# Side-chain swaps in a minibinder against a Clp protease N-terminal domain

The target, a Clp protease N-terminal domain-containing protein from Alphaproteobacteria, presents a site where nonpolar side chains lie among lysines, arginines and glutamates. A binder must cover the greasy surface while leaving these charges paired or hydrated.

Target sequence: MFGRLKQNFKDMGTIKTLCEAAERIANEAQQKVPGAEHFVLAALELPDGSAMRVFRKLGISREAFAEALREQHRADLRRAGVSEAVIAGSERGVPPLPRPTTLYNAAPSGESLLKGLAALRKRGVSGPLSGVHVLEVVLAMQHGPTIRAFGQLGRDPASVMAATESEMVLAA

Starting 65-residue minibinder: MTKKQRLSILYAAAFVAYFADPEGTDLDDLYDMFREQEFFKDYDWEEDEEEYKEVIRRAIERVRS

Modelled complex:
Amino acid sequence: MFGRLKQNFKDMGTIKTLCEAAERIANEAQQKVPGAEHFVLAALELPDGSAMRVFRKLGISREAFAEALREQHRADLRRAGVSEAVIAGSERGVPPLPRPTTLYNAAPSGESLLKGLAALRKRGVSGPLSGVHVLEVVLAMQHGPTIRAFGQLGRDPASVMAATESEMVLAA
Amino acid sequence: MTKKQRLSILYAAAFVAYFADPEGTDLDDLYDMFREQEFFKDYDWEEDEEEYKEVIRRAIERVRS
């Protein structure tokens, strides 16, 4: 009873840090709400270091992954029919996005991330919530900009998941 | 930290906490437990009580849906 709630609250600092970073990263990329890909970038900033260790094993820098995500976003805009001039303008000299008009509304992939993190606790995953858990949950979705960005960088989802699972064993 | 960011974080915290143990928690339990946490000590618990409870309620409803 109390022990379960206290264990959940030990993770709340990590959740707060992830949400703060993911929202900032999304807004810097001119997106109103964070998706799972912004939570991956946020996980790379966590002090536990586990997500960064996975990226080092894969030979991927944060900067290379962030650039791959930007290209995937541009590709999505092109597929939606947005002109190159608008795409280029949206990336330069644009004021920060205004505050959202609603309460918390993560993109669907961001909400799926929160569900996945909570499900890890239901399964009894030991140890503090960390960046590698964010990676595991996002990779398990098997679609979206994160998967496409890894593919753009030459890493398939299975190899990224293997590196992630290896890090989770070492962290346990 | 803006009020929007605080509400967003409370939503996420309530979502995760409720999803993990829906039988052991309700809105008032979550609200009281969050306001007791050192991590949340700088939130405007007295001034924004109704908005904080509303965002927690929305998280609970979202988990149940």

The binder's first helix lies across the target's helices and reaches the target loop carrying Leu103 and Tyr104. Its second helix meets target Phe9, and its third reaches target Leu103 and Glu111. All structures and outcomes here are computational predictions for the binding interface, not measurements. Each variant is made from the best design so far, and its swaps carry forward only where stated.

## 1. Phenylalanine 15 to tyrosine

The binder is changed by swapping phenylalanine 15 to tyrosine, with no net effect on predicted binding. This first-helix ring still rests against target Leu114 and Lys115 but loses Glu111. The added hydroxyl appears tolerated without being useful.

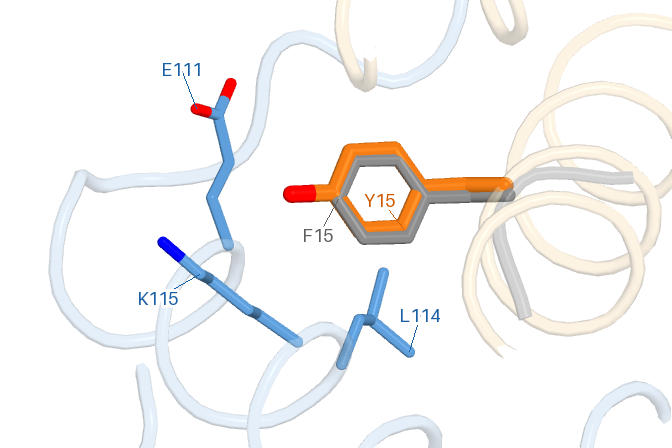
Phenylalanine 15 (gray, old) to tyrosine (orange, new), with target Glu111, Leu114 and Lys115 (blue). Each close-up shows one of several predicted models, with close polar atoms joined by dashes; the text counts only contacts that most of the models share.

## 2. Lysine 4 to arginine and glutamine 37 to serine

Following the swaps of lysine 4 to arginine and glutamine 37 to serine, the modelled complex is far more stable. In the first helix, Lys4 only grazes target Arg99, whereas Arg4 lies against target Thr101. In a binder loop, Ser37 trades glutamine's packing against target Phe9 for light contact with Phe9 and Met12.

Binder Ala20 and Met33 gain target Arg121 and Met12, respectively, while binder Phe39 loses target Lys16. Arginine's reach or serine's smaller bulk may improve the fit, but their effects cannot be separated. Both swaps carry forward.

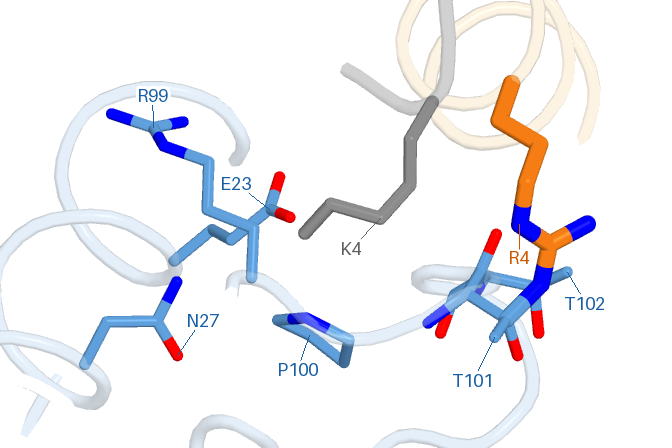
Lysine 4 to arginine, with target Glu23, Arg99, Pro100 and Thr101.

## 3. Arginine 58 to tyrosine

Swapping arginine 58 to tyrosine produces predicted binding about equivalent to that of the best design so far. Arg58, in the third helix, has no consistent partner at this stage, whereas tyrosine meets target Tyr104. The new aromatic contact brings no evident advantage.

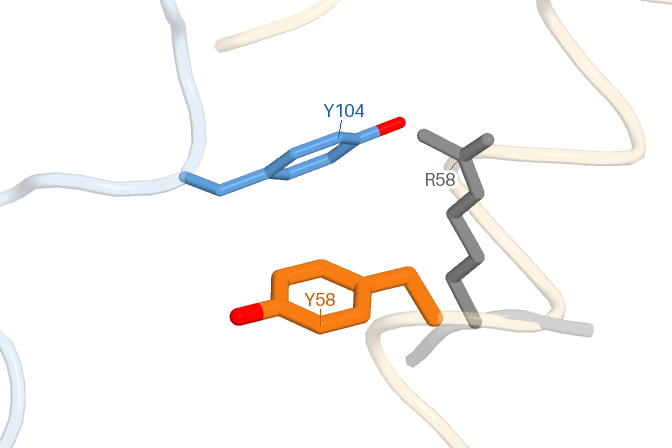
Arginine 58 to tyrosine, with target Tyr104.

## 4. Glutamine 5 to arginine and phenylalanine 34 to leucine

With glutamine 5 changed to arginine and phenylalanine 34 to leucine, the variant is expected to bind more weakly. First-helix Arg5 forms a salt bridge with target Glu23, which glutamine only brushes. Second-helix Leu34 retains target Met12. Losing the ring may outweigh the new charge pair, although neither swap is tested alone.

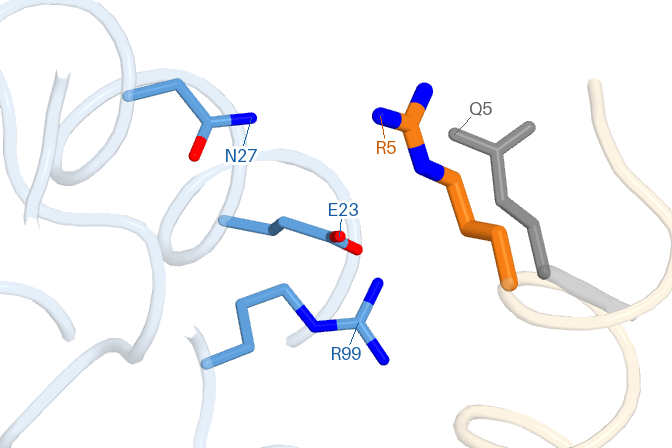
Glutamine 5 to arginine, with target Glu23, Asn27 and Arg99.

## 5. Serine 8 to leucine

Swapping serine 8 to leucine yields a looser binder in the predictions. This first-helix serine sits lightly against target Thr102, Leu103 and Tyr104, while leucine presses against Tyr104 and Asn105. A small polar group may suit the edge of this target loop better than a bulky hydrocarbon.

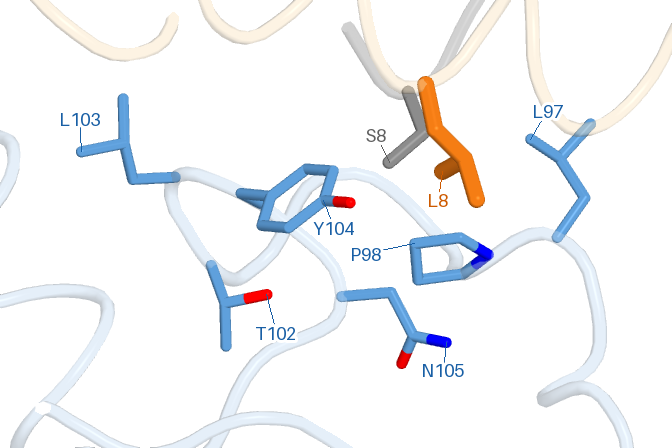
Serine 8 to leucine, with target Thr102, Leu103, Tyr104 and Asn105.

## 6. Isoleucine 9 to tryptophan

As a variant of the best design so far, isoleucine 9 to tryptophan is a weaker predicted binder. This first-helix position keeps target Lys16 and Glu20 and adds Cys19, but binder Met1 loses target Glu20. The large indole may disturb the fit nearby.

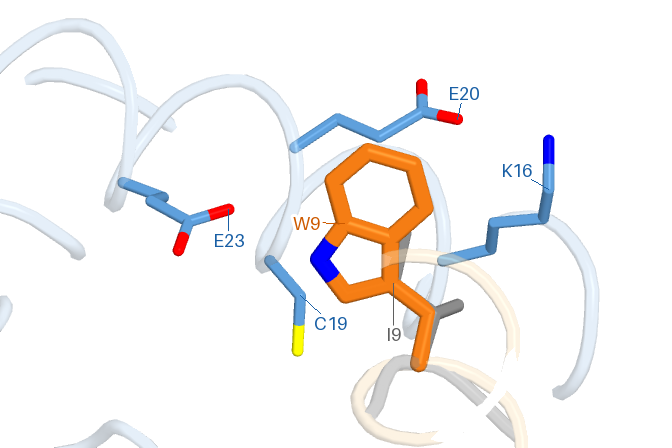
Isoleucine 9 to tryptophan, with target Lys16, Cys19, Glu20 and Glu23.

## 7. Tyrosine 43 to glutamate

The binder is changed by swapping tyrosine 43 to glutamate, and computed binding is impaired. The loop tyrosine skims target Lys16, while glutamate finds no lasting partner despite its complementary charge. Binder Ser37 and Phe39 gain packing, so the contacts do not readily explain the decline.

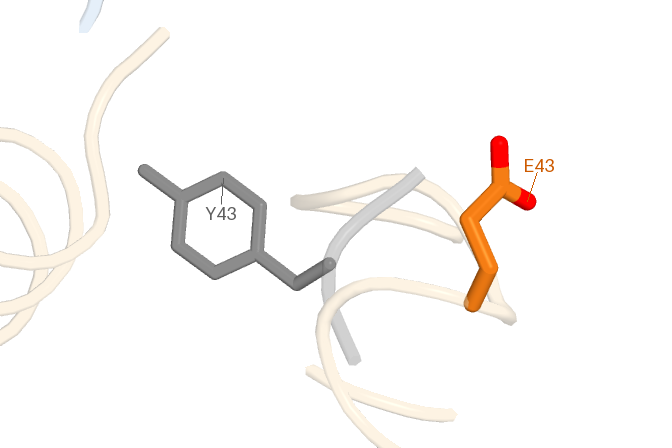
Tyrosine 43 to glutamate, with the old binder laid onto the new pose and no target residue near enough to draw.

## 8. Phenylalanine 15 to isoleucine

Following the swap of phenylalanine 15 to isoleucine, the modelled complex is less stable. Contact shifts from target Lys115 to Glu111, and binder Ala20 loses target Arg121. Since tyrosine is tolerated here, a flat ring probably covers the lysine's hydrocarbon stem better than a shorter, branched group.

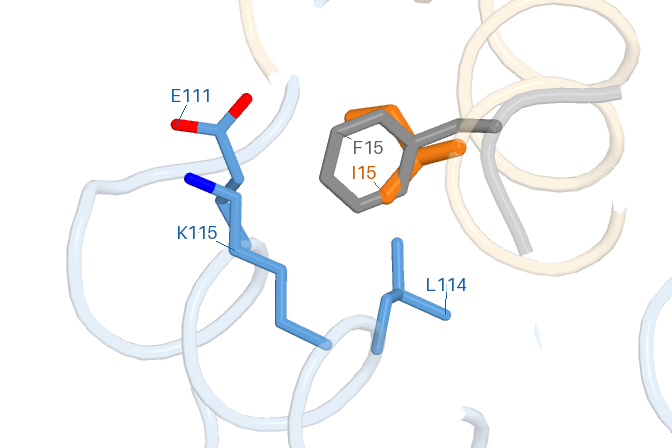
Phenylalanine 15 to isoleucine, with target Glu111, Leu114 and Lys115.

## 9. Valine 16 to methionine and methionine 33 to tryptophan

Swapping valine 16 to methionine and methionine 33 to tryptophan produces looser predicted binding. First-helix Met16 keeps target Ile15 and Ala118 but exchanges Leu114 for Leu117. Second-helix Trp33 keeps target Leu5 and Phe9 but exchanges Met12 for Asn8. Binder Phe34 also loses target Met12. Either enlargement could disrupt an already snug nonpolar fit.

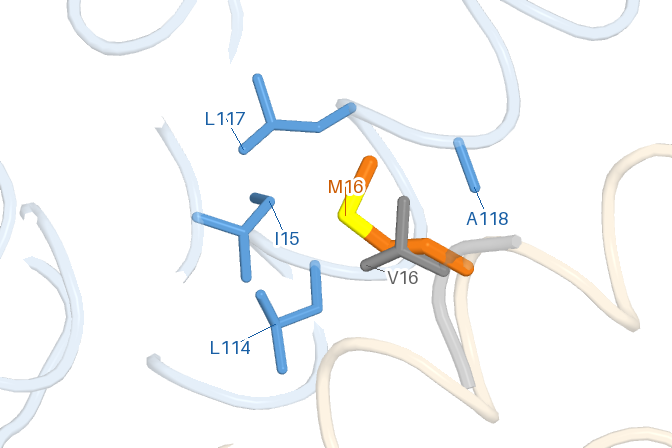
Valine 16 to methionine, with target Ile15, Leu114, Leu117 and Ala118.

## 10. Isoleucine 9 to arginine

With isoleucine 9 changed to arginine, the variant is expected to bind more weakly. Arginine keeps target Lys16 and Glu20 and adds salt bridges to Glu20 and Glu23. As with tryptophan, however, binder Met1 loses target Glu20, and here binder Met33 also loses target Leu5. Both results suggest that this position prefers a compact nonpolar side chain.

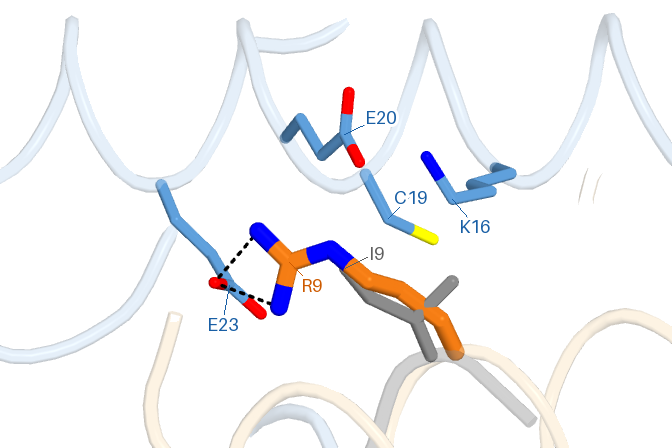
Isoleucine 9 to arginine, with target Lys16, Cys19, Glu20 and Glu23.

## 11. Phenylalanine 19 to histidine

Swapping phenylalanine 19 to histidine yields a binder predicted to roughly match the best design so far. Near the end of the first helix, the smaller, more polar ring keeps target Ala118 and releases Ala119. That second contact appears dispensable.

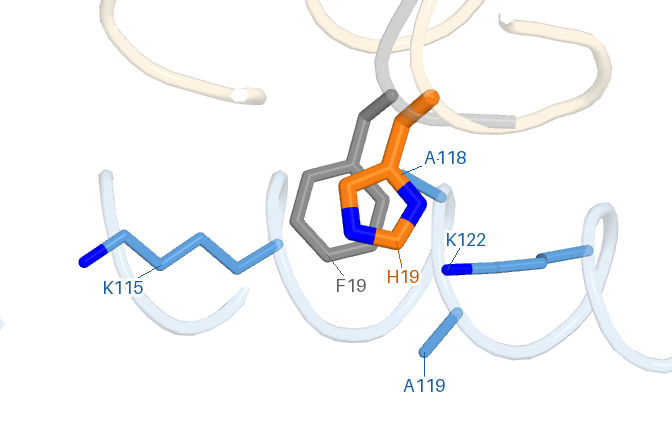
Phenylalanine 19 to histidine, with target Lys115, Ala118, Ala119 and Lys122.

## 12. Alanine 20 to leucine

The alanine 20 to leucine variant is a far weaker predicted binder. First-helix Ala20 sits against target Arg121, and leucine additionally touches target Asn8 and Ala118. Binder Met33 meanwhile loses target Met12, suggesting that the extra bulk wedges neighbouring surfaces apart.

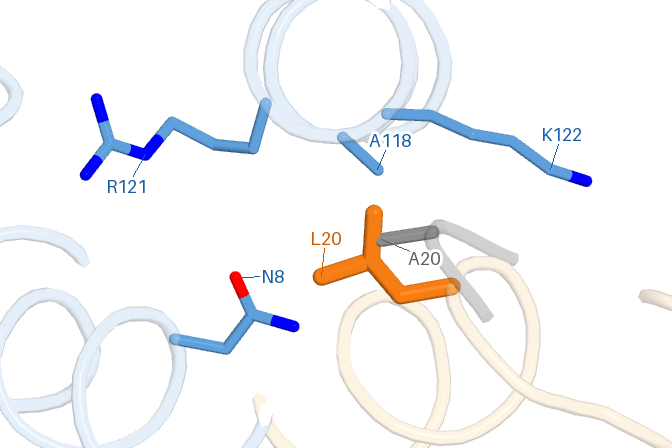
Alanine 20 to leucine, with target Asn8, Ala118, Arg121 and Lys122.

## 13. Phenylalanine 34 to tyrosine

The binder is changed by swapping phenylalanine 34 to tyrosine, and computed binding is greatly enhanced. This second-helix ring keeps target Met12 and adds Phe9. Binder Ala17 also gains target Phe9, while binder Ala20 and Asp21 reach target Asn8. The hydroxyl has no evident hydrogen-bond partner on the target, so it may act by altering how this region settles. The swap carries forward.

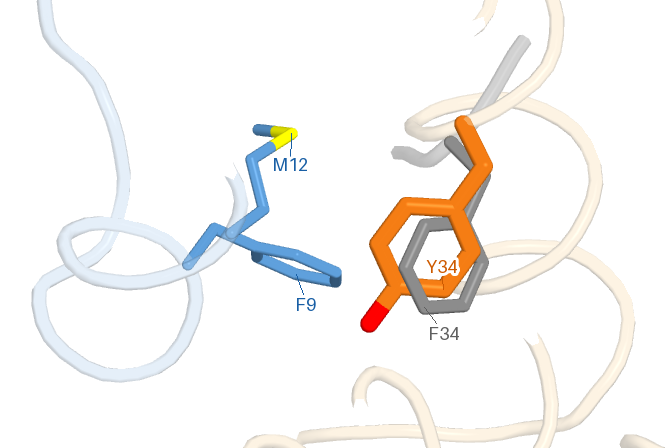
Phenylalanine 34 to tyrosine, with target Phe9 and Met12.

## 14. Phenylalanine 19 to alanine

Following the swap of phenylalanine 19 to alanine, the modelled complex is more stable. The ring's packing against target Ala118 and Ala119 gives way to glancing contact with Ala118 and Lys122. Contacts alone do not explain the gain, though removing the ring may relieve crowding that histidine would preserve. The swap carries forward.

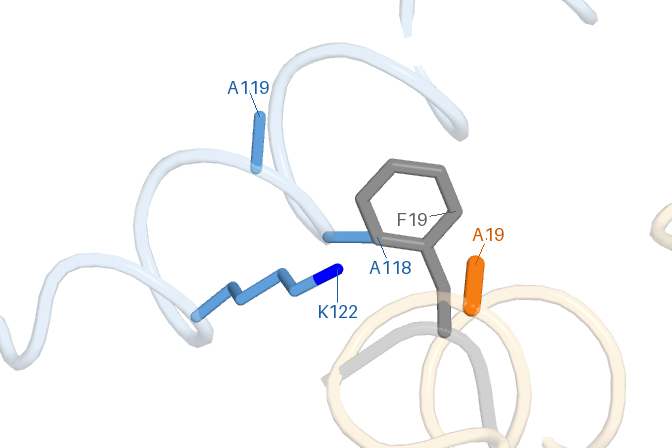
Phenylalanine 19 to alanine, with target Ala118, Ala119 and Lys122.

## 15. Leucine 7 to asparagine

Swapping leucine 7 to asparagine produces far looser predicted binding. First-helix Leu7 nestles against target Leu103, whereas the polar asparagine holds no persistent contact. Binder Met1 and Ala17 lose target contacts too, suggesting that the leucine pair anchors much of the helix.

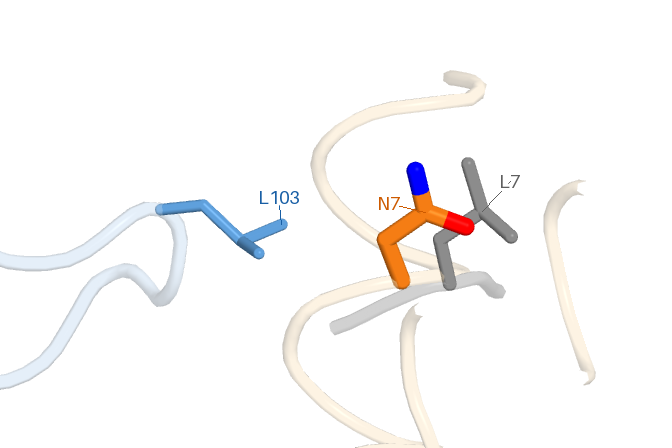
Leucine 7 to asparagine, with target Leu103.

## 16. Alanine 20 to glutamine and tyrosine 34 to phenylalanine

With alanine 20 changed to glutamine and tyrosine 34 to phenylalanine, the variant is expected to bind far more weakly. Binder Gln20 keeps target Ala118 but loses Asn8 and Arg121, while binder Phe34 keeps target Met12 but loses Phe9. Glutamine may be too large here, but this pair cannot establish its share of the loss.

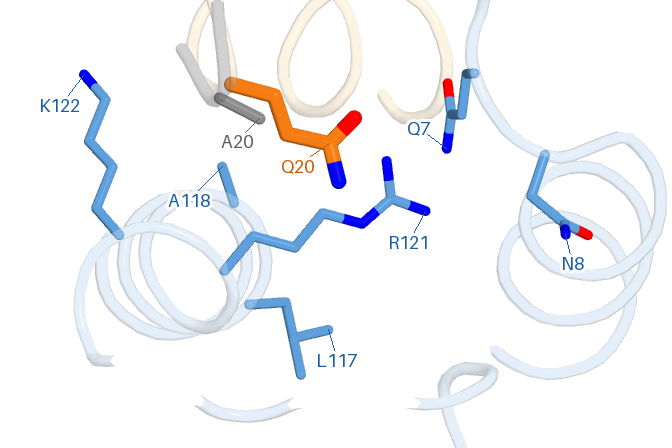
Alanine 20 to glutamine, with target Asn8, Ala118 and Arg121.

## 17. Tyrosine 34 to phenylalanine

Swapping tyrosine 34 to phenylalanine alone yields a far looser binder in the predictions. Both the ring and binder Ala17 lose target Phe9, and binder Gly24 loses its backbone hydrogen bond to target Lys6. A new salt bridge from binder Asp21 to target Arg4 apparently cannot compensate. Removing the hydroxyl is thus enough for a large computed loss, without any change at position 20.

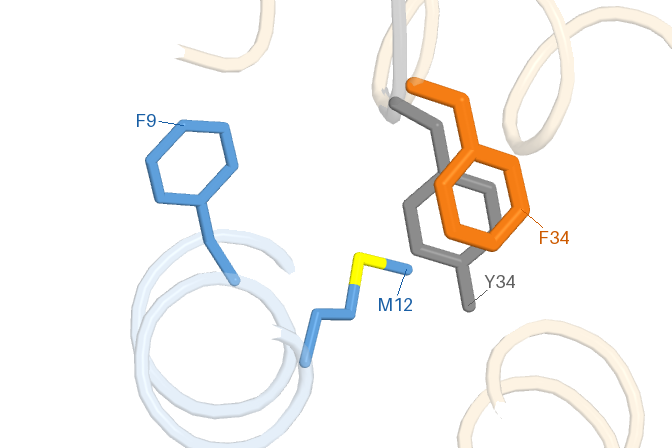
Tyrosine 34 to phenylalanine, with target Phe9 and Met12.

## The resulting design

The best design overall is variant 14, which combines lysine 4 to arginine, phenylalanine 19 to alanine, phenylalanine 34 to tyrosine and glutamine 37 to serine. It is predicted to bind far better than the start, with a confidently modelled interface.

Final sequence: MTKRQRLSILYAAAFVAYAADPEGTDLDDLYDMYRESEFFKDYDWEEDEEEYKEVIRRAIERVRS

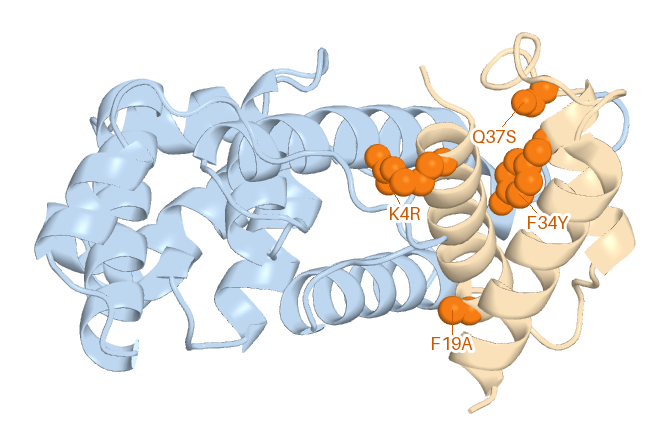
The whole final complex, with the target pale blue, the binder pale orange and side chains that differ from the start as orange spheres.

## What this target wants from a binder

The predictions favor a largely nonpolar face on the binder's first helix: Leu7 against target Leu103, compact Ile9 against target Lys16 and Glu20, and an aromatic ring at position 15 beside target Leu114 and Lys115. Where this helix ends near target Ala118, they favor alanine at binder positions 19 and 20. On the second helix, the clearest preference is for Tyr34 against target Phe9 and Met12.

Other preferences rest on paired swaps. Binder Val16 and Met33 cover nonpolar target surface and fare worse when enlarged together. Binder Arg4 and Ser37 are favored jointly, and in the final model Arg4 pairs with target Glu23 and hydrogen-bonds to the backbone of target Pro100.

The predictions argue against extra bulk at binder positions 8, 9 and 20, a polar replacement for Leu7, glutamate at position 43 and removal of the Tyr34 hydroxyl. They also caution against pursuing a new salt bridge or broader local contact at the expense of packing elsewhere in the interface.